Side-chain swaps in a nanobody against a bacterial Fe-S metabolism associated domain-containing protein

The target is a bacterial Fe-S metabolism associated domain-containing protein: MRKLPERLEEIIEDFNYCEGQEKLEYLLEFAESLPPLPNWLQGRQAEMDQVHECITPIFIYPEKKGDGFFFHFDIPQESPTVRGFGAVLQQAFDGATLAQLQAVPNEFYLKMGLQSVLSGQRLNGISAMLAHMKRLAADLSIQ

The starting nanobody, numbered sequentially along its chain, is: DVQLVESGGGLVQPGGSLRLSCAASESILSFILLAWYRQGPGEQRELVAVIKRDGSTTYADSVKGRFTISRDNAKNMVYLLMSNLRPEDTAVYYCNRGSPRPWGQGTQVTVSS

Predicted structure:
Amino acid sequence: MRKLPERLEEIIEDFNYCEGQEKLEYLLEFAESLPPLPNWLQGRQAEMDQVHECITPIFIYPEKKGDGFFFHFDIPQESPTVRGFGAVLQQAFDGATLAQLQAVPNEFYLKMGLQSVLSGQRLNGISAMLAHMKRLAADLSIQ
Amino acid sequence: DVQLVESGGGLVQPGGSLRLSCAASESILSFILLAWYRQGPGEQRELVAVIKRDGSTTYADSVKGRFTISRDNAKNMVYLLMSNLRPEDTAVYYCNRGSPRPWGQGTQVTVSS
């Protein structure tokens, strides 16, 4: 229950091998891996959850398959740092259970050292994105 | 999407050497990190060696001095030269760039008398 998802631990370790601006460059590699919305979700932004805490228009949609969760992100191409966070979150929690999601503190980016290369506003955005994912997963678990 | 395919594993005696190869389907020039991981029976996958784009390397304490990671950007290859192998090095070895891709099938290394 308190164990972090294995993929998140791997990502954290990888970031800790990066120093200074290498952390930002590595995050941008993740941005390149963020897939577009699947066809069945395109044009349905009104059904997605907007992360209002962020200036960047971020939309999240949860899927549940068994007891595992999967997340789709709609984030503008001109916001590559935010897209990088979306990709990290999507990958870290791919197939995660509700317990695994809830076990991760919203400030998990501190373990990656991202505070050394990102503004407080950006870091608050990451926390908000994860908080929204947790709420979405909890809501979907009741249904 | 970049595919990474591991090869070069096999059965070796303690003290032996092997070179593992990782072939990428696309250019690896821009990848900040390339790494080898391993997973022994019933164990979690652990990071073994990292090579950065600038050529610098880092190793897990358990393999320092015995393993060497390298990258050949022209051939889109990553290598792991393993020397003085021990039974504890027995595992399936995987390469990855850190971004999520499905893990490859890996390559089995078995160190046994």

All structures and binding effects here are computed rather than measured, and they may be mistaken.

Round 1 makes the swap Leu33Tyr in the binder's CDR1, where leucine rests against target Asp14, Cys18 and Tyr26. The predicted effect on binding is unfavorable. The variant cannot be placed reliably on the target, so crowding by the larger ring is only a possible explanation. The starting sequence remains the working design.

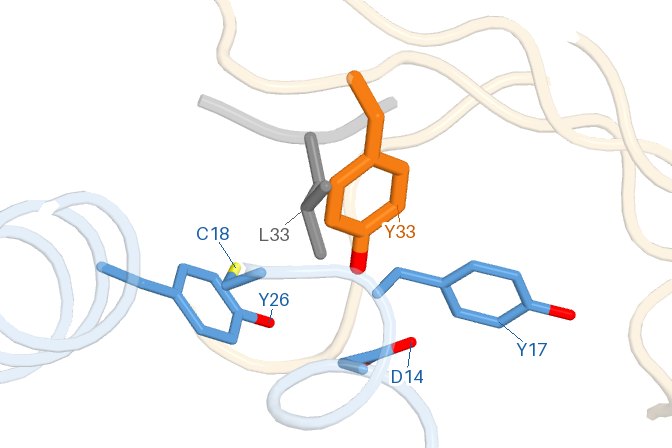
Leu33Tyr beside target Asp14, Tyr17, Cys18 and Tyr26, with the old side chain gray, the new one orange and target residues blue. Throughout, dashed lines are the polar contacts of just the one model drawn; the discussion ignores those that don't recur across predictions.

Round 2 pairs Ile32Val in CDR1 with Arg101Asn in CDR3. Ile32 lies against target Glu25, Tyr26 and Glu29, while Arg101 has no lasting partner. Predicted affinity rises, and both swaps enter the working design. Val32 keeps those contacts and adds target Glu22, and Asn101 remains unengaged. Elsewhere, binder Lys52 gains a salt bridge to target Glu19, and binder Ser99 a hydrogen bond to target Asp14. The loops may settle more comfortably, but neither swap can be credited alone.

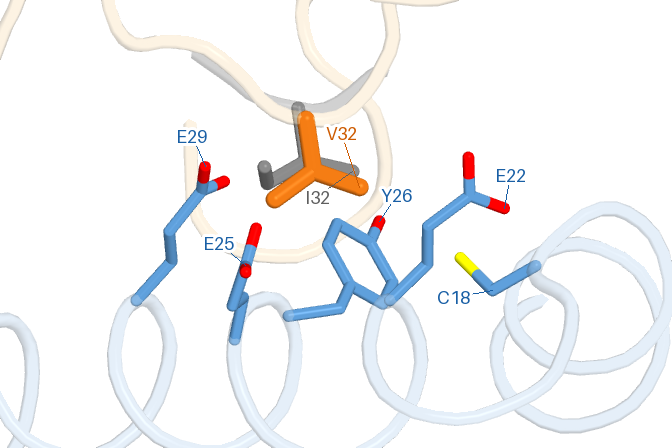
Ile32Val among target Glu22, Glu25, Tyr26 and Glu29.

Round 3 tries Gly98Ser in CDR3, where glycine only grazes target Asp14 and Tyr26. The binder is now expected to bind less readily than the working design. Serine hydrogen-bonds to both residues, but binder Ser99 loses its backbone bond to target Asp14, and binder Lys52 its bridge to target Glu19. The new bonds seem to come at the expense of better ones.

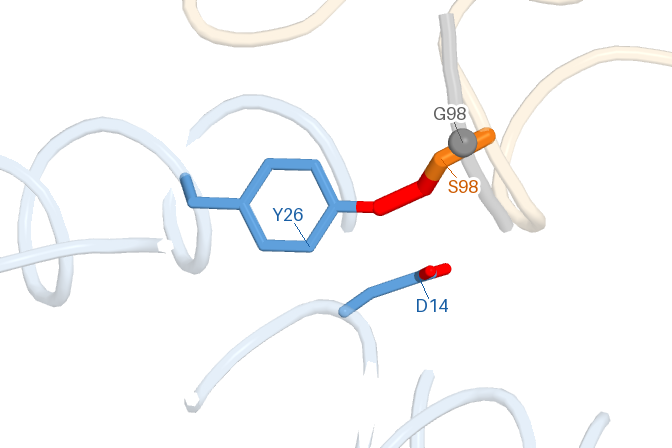
Gly98Ser next to target Asp14 and Tyr26.

Round 4 introduces Lys52Leu in CDR2, replacing a lysine that forms salt bridges with target Glu19 and Glu22. In the prediction, this swap seems to hurt binding severely. No dependable pose emerges, but leucine offers neither charge nor hydrogen bonds, which probably makes it a poor neighbor for these carboxylates.

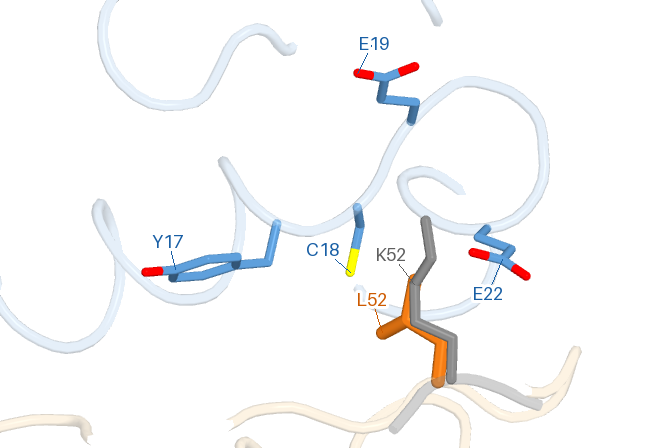
Lys52Leu near target Tyr17, Cys18, Glu19 and Glu22.

Round 5 replaces the same salt-bridging lysine through Lys52Tyr. The binder bearing it is predicted to engage the target far less tightly than the working design does. Its placement is again uncertain. Tyrosine can donate a hydrogen bond, but its long, rigid ring may hold the hydroxyl away from the target's glutamates.

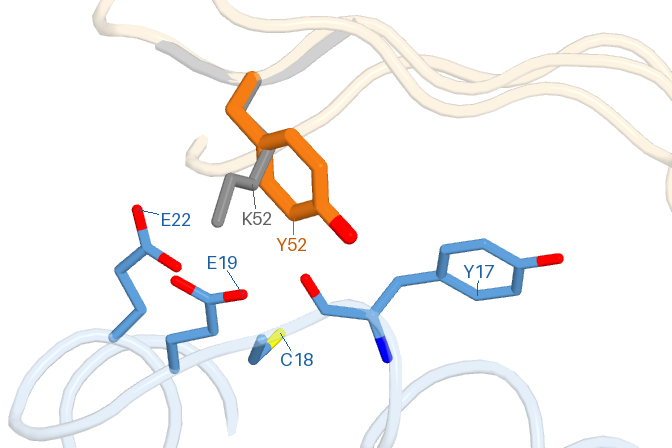
Lys52Tyr laid onto the earlier design's pose, with target Tyr17, Cys18, Glu19 and Glu22.

Round 6 combines Gly98Asp and Ser99Leu. Gly98 skims target Asp14 and Tyr26, while Ser99 hydrogen-bonds to target Arg7, Asp14 and Tyr26 and nestles against Ile11 and Phe30. The computed effect is strongly unfavorable. Without a trustworthy pose, the cause could be repulsion between the new aspartate and target Asp14, loss of the serine hydroxyl, or both.

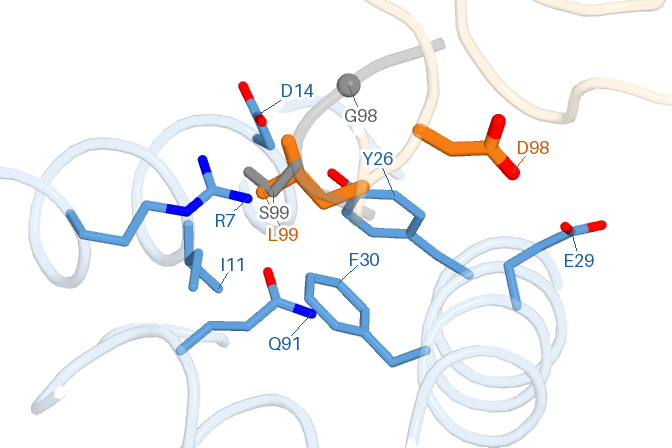
Gly98Asp and Ser99Leu with target Arg7, Ile11, Asp14, Tyr26 and Phe30.

Round 7 makes Arg53Ile in CDR2, where arginine forms a salt bridge with target Glu25. Modelled affinity falls relative to the working design. Isoleucine finds no stable partner, and binder Lys52 also loses its bridge to target Glu19. Charge pairing at this acidic patch therefore appears useful.

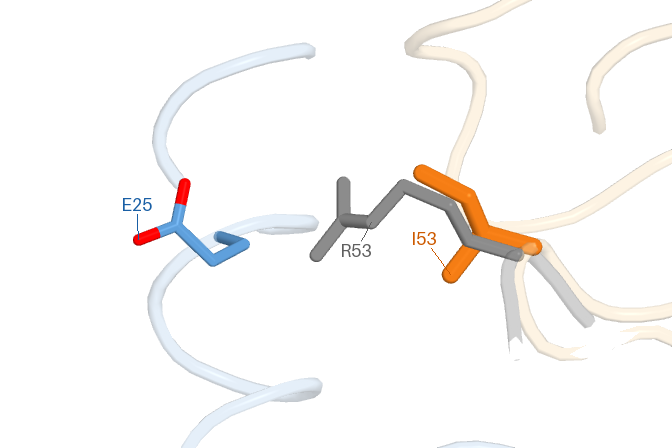
Arg53Ile opposite target Glu25.

Round 8 joins Leu33Ile with Lys52Arg. The leucine touches target Tyr26, and the lysine pairs with target Glu19 and Glu22. The binder is now predicted to bind less readily. Ile33 still meets Tyr26, and Arg52 keeps the salt bridges while bonding to the backbone of target Tyr17. These contacts do not explain the decline, and neither swap is tested alone.

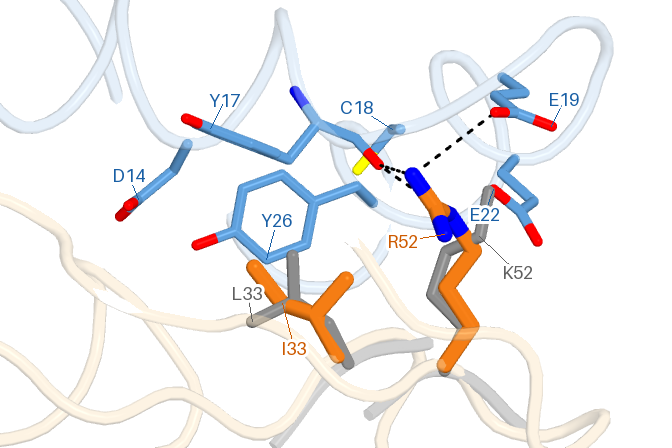
Leu33Ile and Lys52Arg with target Tyr17, Glu19, Glu22 and Tyr26.

Round 9 couples Val50Ile in CDR2 with Gly98Asp. Val50 leans on target Tyr17, and Gly98 sits close to target Asp14 and Tyr26. As modelled, the pair seems to hurt binding greatly, and the complex has no reliable arrangement. Gly98Asp is shared with round 6, which casts suspicion on the aspartate without isolating it.

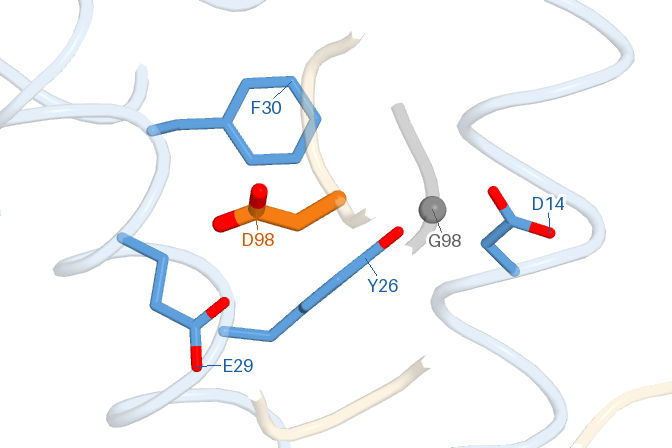
Gly98Asp near target Asp14, Tyr26, Glu29 and Phe30.

Round 10 tests Asp54Ser with Ser99Thr. Asp54, in CDR2, lies near the similarly charged target Glu22, and Ser99 bonds to target Arg7, Asp14 and Tyr26. This variant is expected to engage the target less tightly than the working design does. Ser54 removes the charge conflict. Thr99 keeps backbone bonds to target Asp14 and Tyr26, but loses the side-chain bond to Asp14 and the bonds to Arg7. Its extra methyl group may cost more than the relief at position 54 returns, although the effects are not separated.

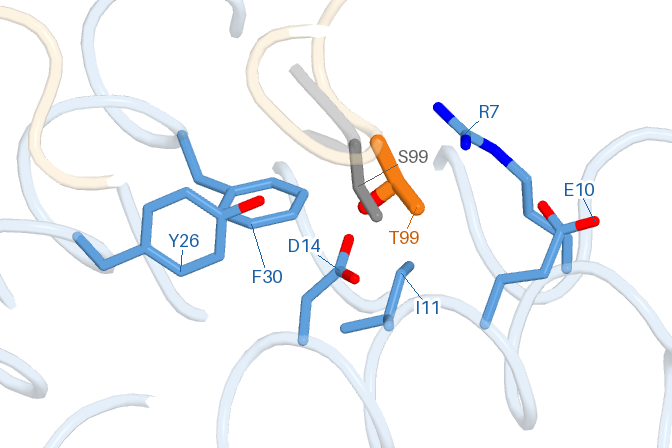
Ser99Thr among target Arg7, Glu10, Asp14 and Tyr26.

Round 11 applies Gly98Tyr to the glycine that brushes target Asp14 and Tyr26. The predicted effect is highly unfavorable. The tyrosine presses on Asp14, while binder Pro100 loses contact with target Tyr26. Together with round 3, this suggests that position 98 has little room for a side chain or needs the backbone freedom of glycine.

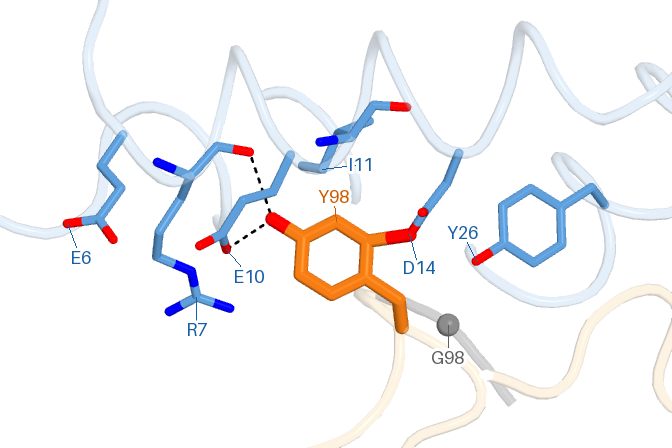
Gly98Tyr with target Arg7, Glu10, Ile11, Asp14 and Tyr26.

Round 12 brings in Asp54Lys and Ser99Asn, replacing the aspartate near target Glu22 and the serine bonded to target Arg7, Asp14 and Tyr26. Computed affinity falls sharply. Lys54 forms a salt bridge with target Glu25, while Asn99 leaves target Arg7 and Asp14 and bonds to Glu29, Ser33 and Gln91. A displaced CDR3 could outweigh the new charge pair, though Lys54 may share the blame.

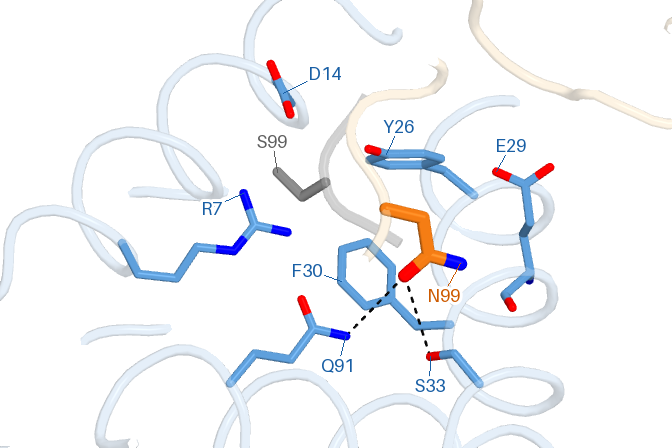
Ser99Asn with target Arg7, Asp14, Glu29, Ser33 and Gln91.

Round 13 makes Ser30Arg in CDR1, where serine has only glancing contact with target Glu29. The binder is now predicted to bind more readily, and the swap joins the working design. Arginine also scarcely reaches Glu29, so direct contacts do not account for the gain. Longer-range attraction to the acidic target surface is a plausible reason.

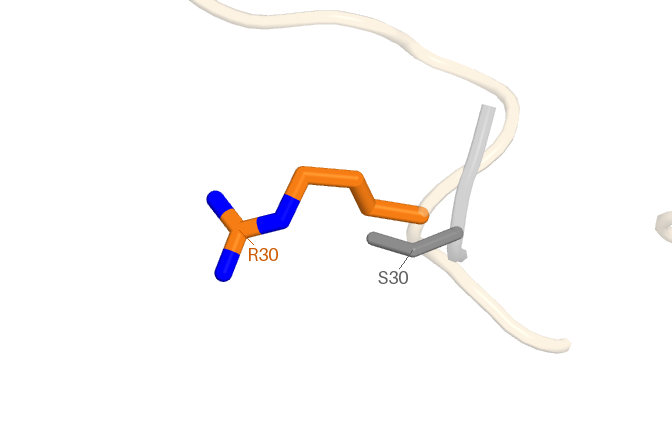
Ser30Arg, with no target residue close enough to be drawn.

Round 14 combines Lys52His and Gly98Ile. Lys52 at this stage bonds to the backbone of target Tyr17 as well as to Glu19 and Glu22, and Gly98 lightly meets target Asp14 and Tyr26. In the model, the combination seems to hurt binding badly. His52 hydrogen-bonds to target Glu22, and Ile98 pushes against Asp14 and Tyr26. Binder Ser99 loses its backbone bond to target Asp14, and binder Arg45 its salt bridge to target Glu10. Earlier rounds make the added bulk at position 98 a suspect, but this round alone cannot apportion the loss.

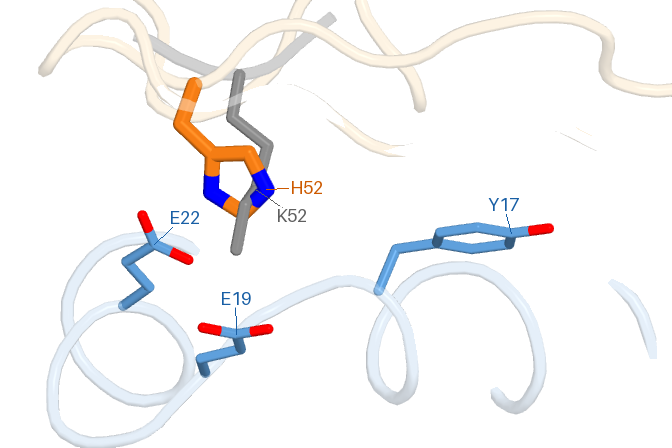
Lys52His beside target Tyr17, Glu19 and Glu22.

Round 15 tries Ser99Pro. The serine's backbone bonds to target Arg7, Asp14 and Tyr26, and its hydroxyl to Asp14. The binder bearing proline is predicted to engage the target much less tightly than the working design does. Proline lies against target Ile11, Tyr26 and Phe30 without hydrogen bonding. It lacks both a hydroxyl and a backbone NH, and nonpolar contact apparently cannot compensate.

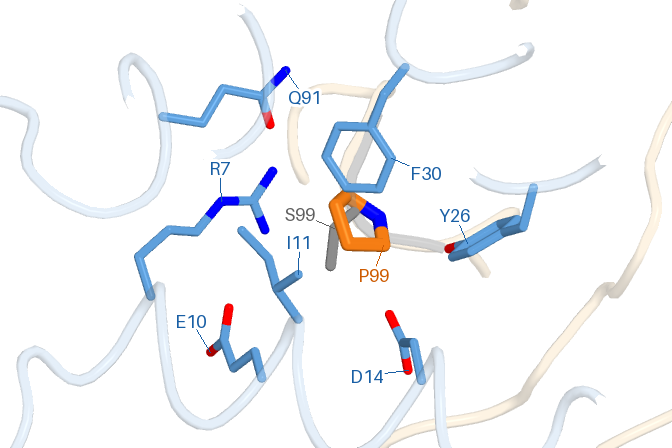
Ser99Pro among target Arg7, Ile11, Asp14, Tyr26 and Phe30.

Round 16 takes Lys52His by itself, again replacing the lysine that contacts target Tyr17, Glu19 and Glu22. Essentially no effect on binding is predicted, and the working design keeps lysine. Histidine gives up the salt bridges but touches and hydrogen-bonds to Glu22, suggesting that a well-placed polar contact there is enough. The result also points to Gly98Ile as the main liability in round 14.

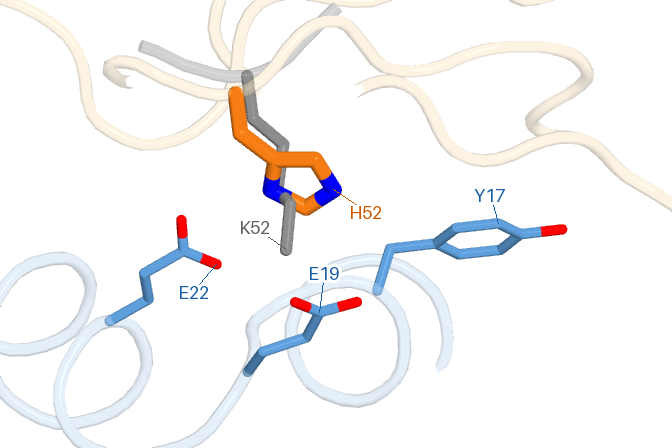
Lys52His with target Tyr17, Glu19 and Glu22.

Round 17 makes Pro100Ile in CDR3, where proline sits on target Tyr26, Glu29 and Phe30. Predicted affinity rises greatly, and the swap is kept. Isoleucine touches the same residues, while binder Leu33 gains contact with target Asp14, Tyr17 and Cys18, and binder Ser99 draws away from target Ile11 and Phe30. The branched hydrophobic side chain may cover the aromatic patch better, or removing proline may let the loop relax.

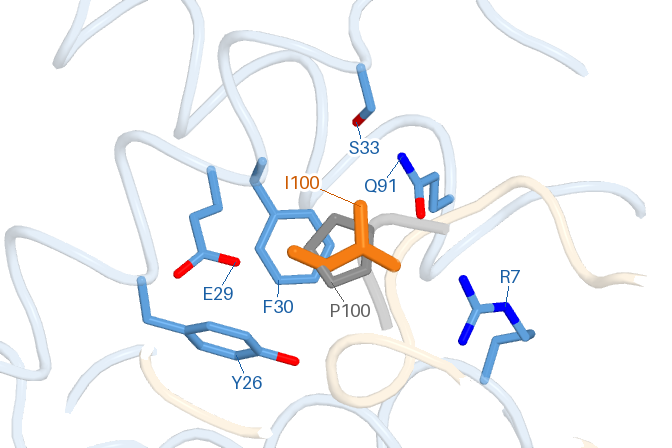
Pro100Ile against target Tyr26, Glu29 and Phe30.

The best design overall carries Ser30Arg, Ile32Val, Pro100Ile and Arg101Asn. It has a confidently modelled interface and is predicted to bind far better than the starting nanobody.

Its sequence is: DVQLVESGGGLVQPGGSLRLSCAASESILRFVLLAWYRQGPGEQRELVAVIKRDGSTTYADSVKGRFTISRDNAKNMVYLLMSNLRPEDTAVYYCNRGSINPWGQGTQVTVSS

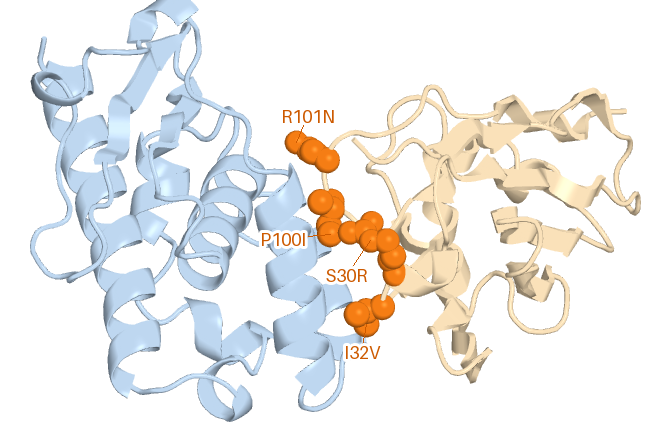
The final complex, with the target pale blue, the binder pale orange and the side chains that differ from the start as orange spheres.

The predictions favor a binder that meets this target's acidic helices with basic or hydrogen-bonding groups and covers its exposed aromatic rings with aliphatic side chains. In CDR3, that means glycine at 98, serine at 99 to bond with target Arg7, Asp14 and Tyr26, and isoleucine at 100 over target Tyr26 and Phe30. Binder Val32 and Leu33 extend the packing around Tyr26. In the final model, binder Leu47, Val50 and Thr58 cover target Tyr17, and binder Tyr37 and Arg45 pair with target Asp14 and Glu10, although none of these is varied alone.

Along the target's glutamates, the predictions favor binder Arg53 facing Glu25, lysine or histidine at 52 facing Glu22, and Arg30, which reaches target Glu32 in the final model. They argue against adding a side chain at binder position 98, disturbing the hydrogen bonds of Ser99, and placing tyrosine at 33, leucine or tyrosine at 52, or isoleucine at 53.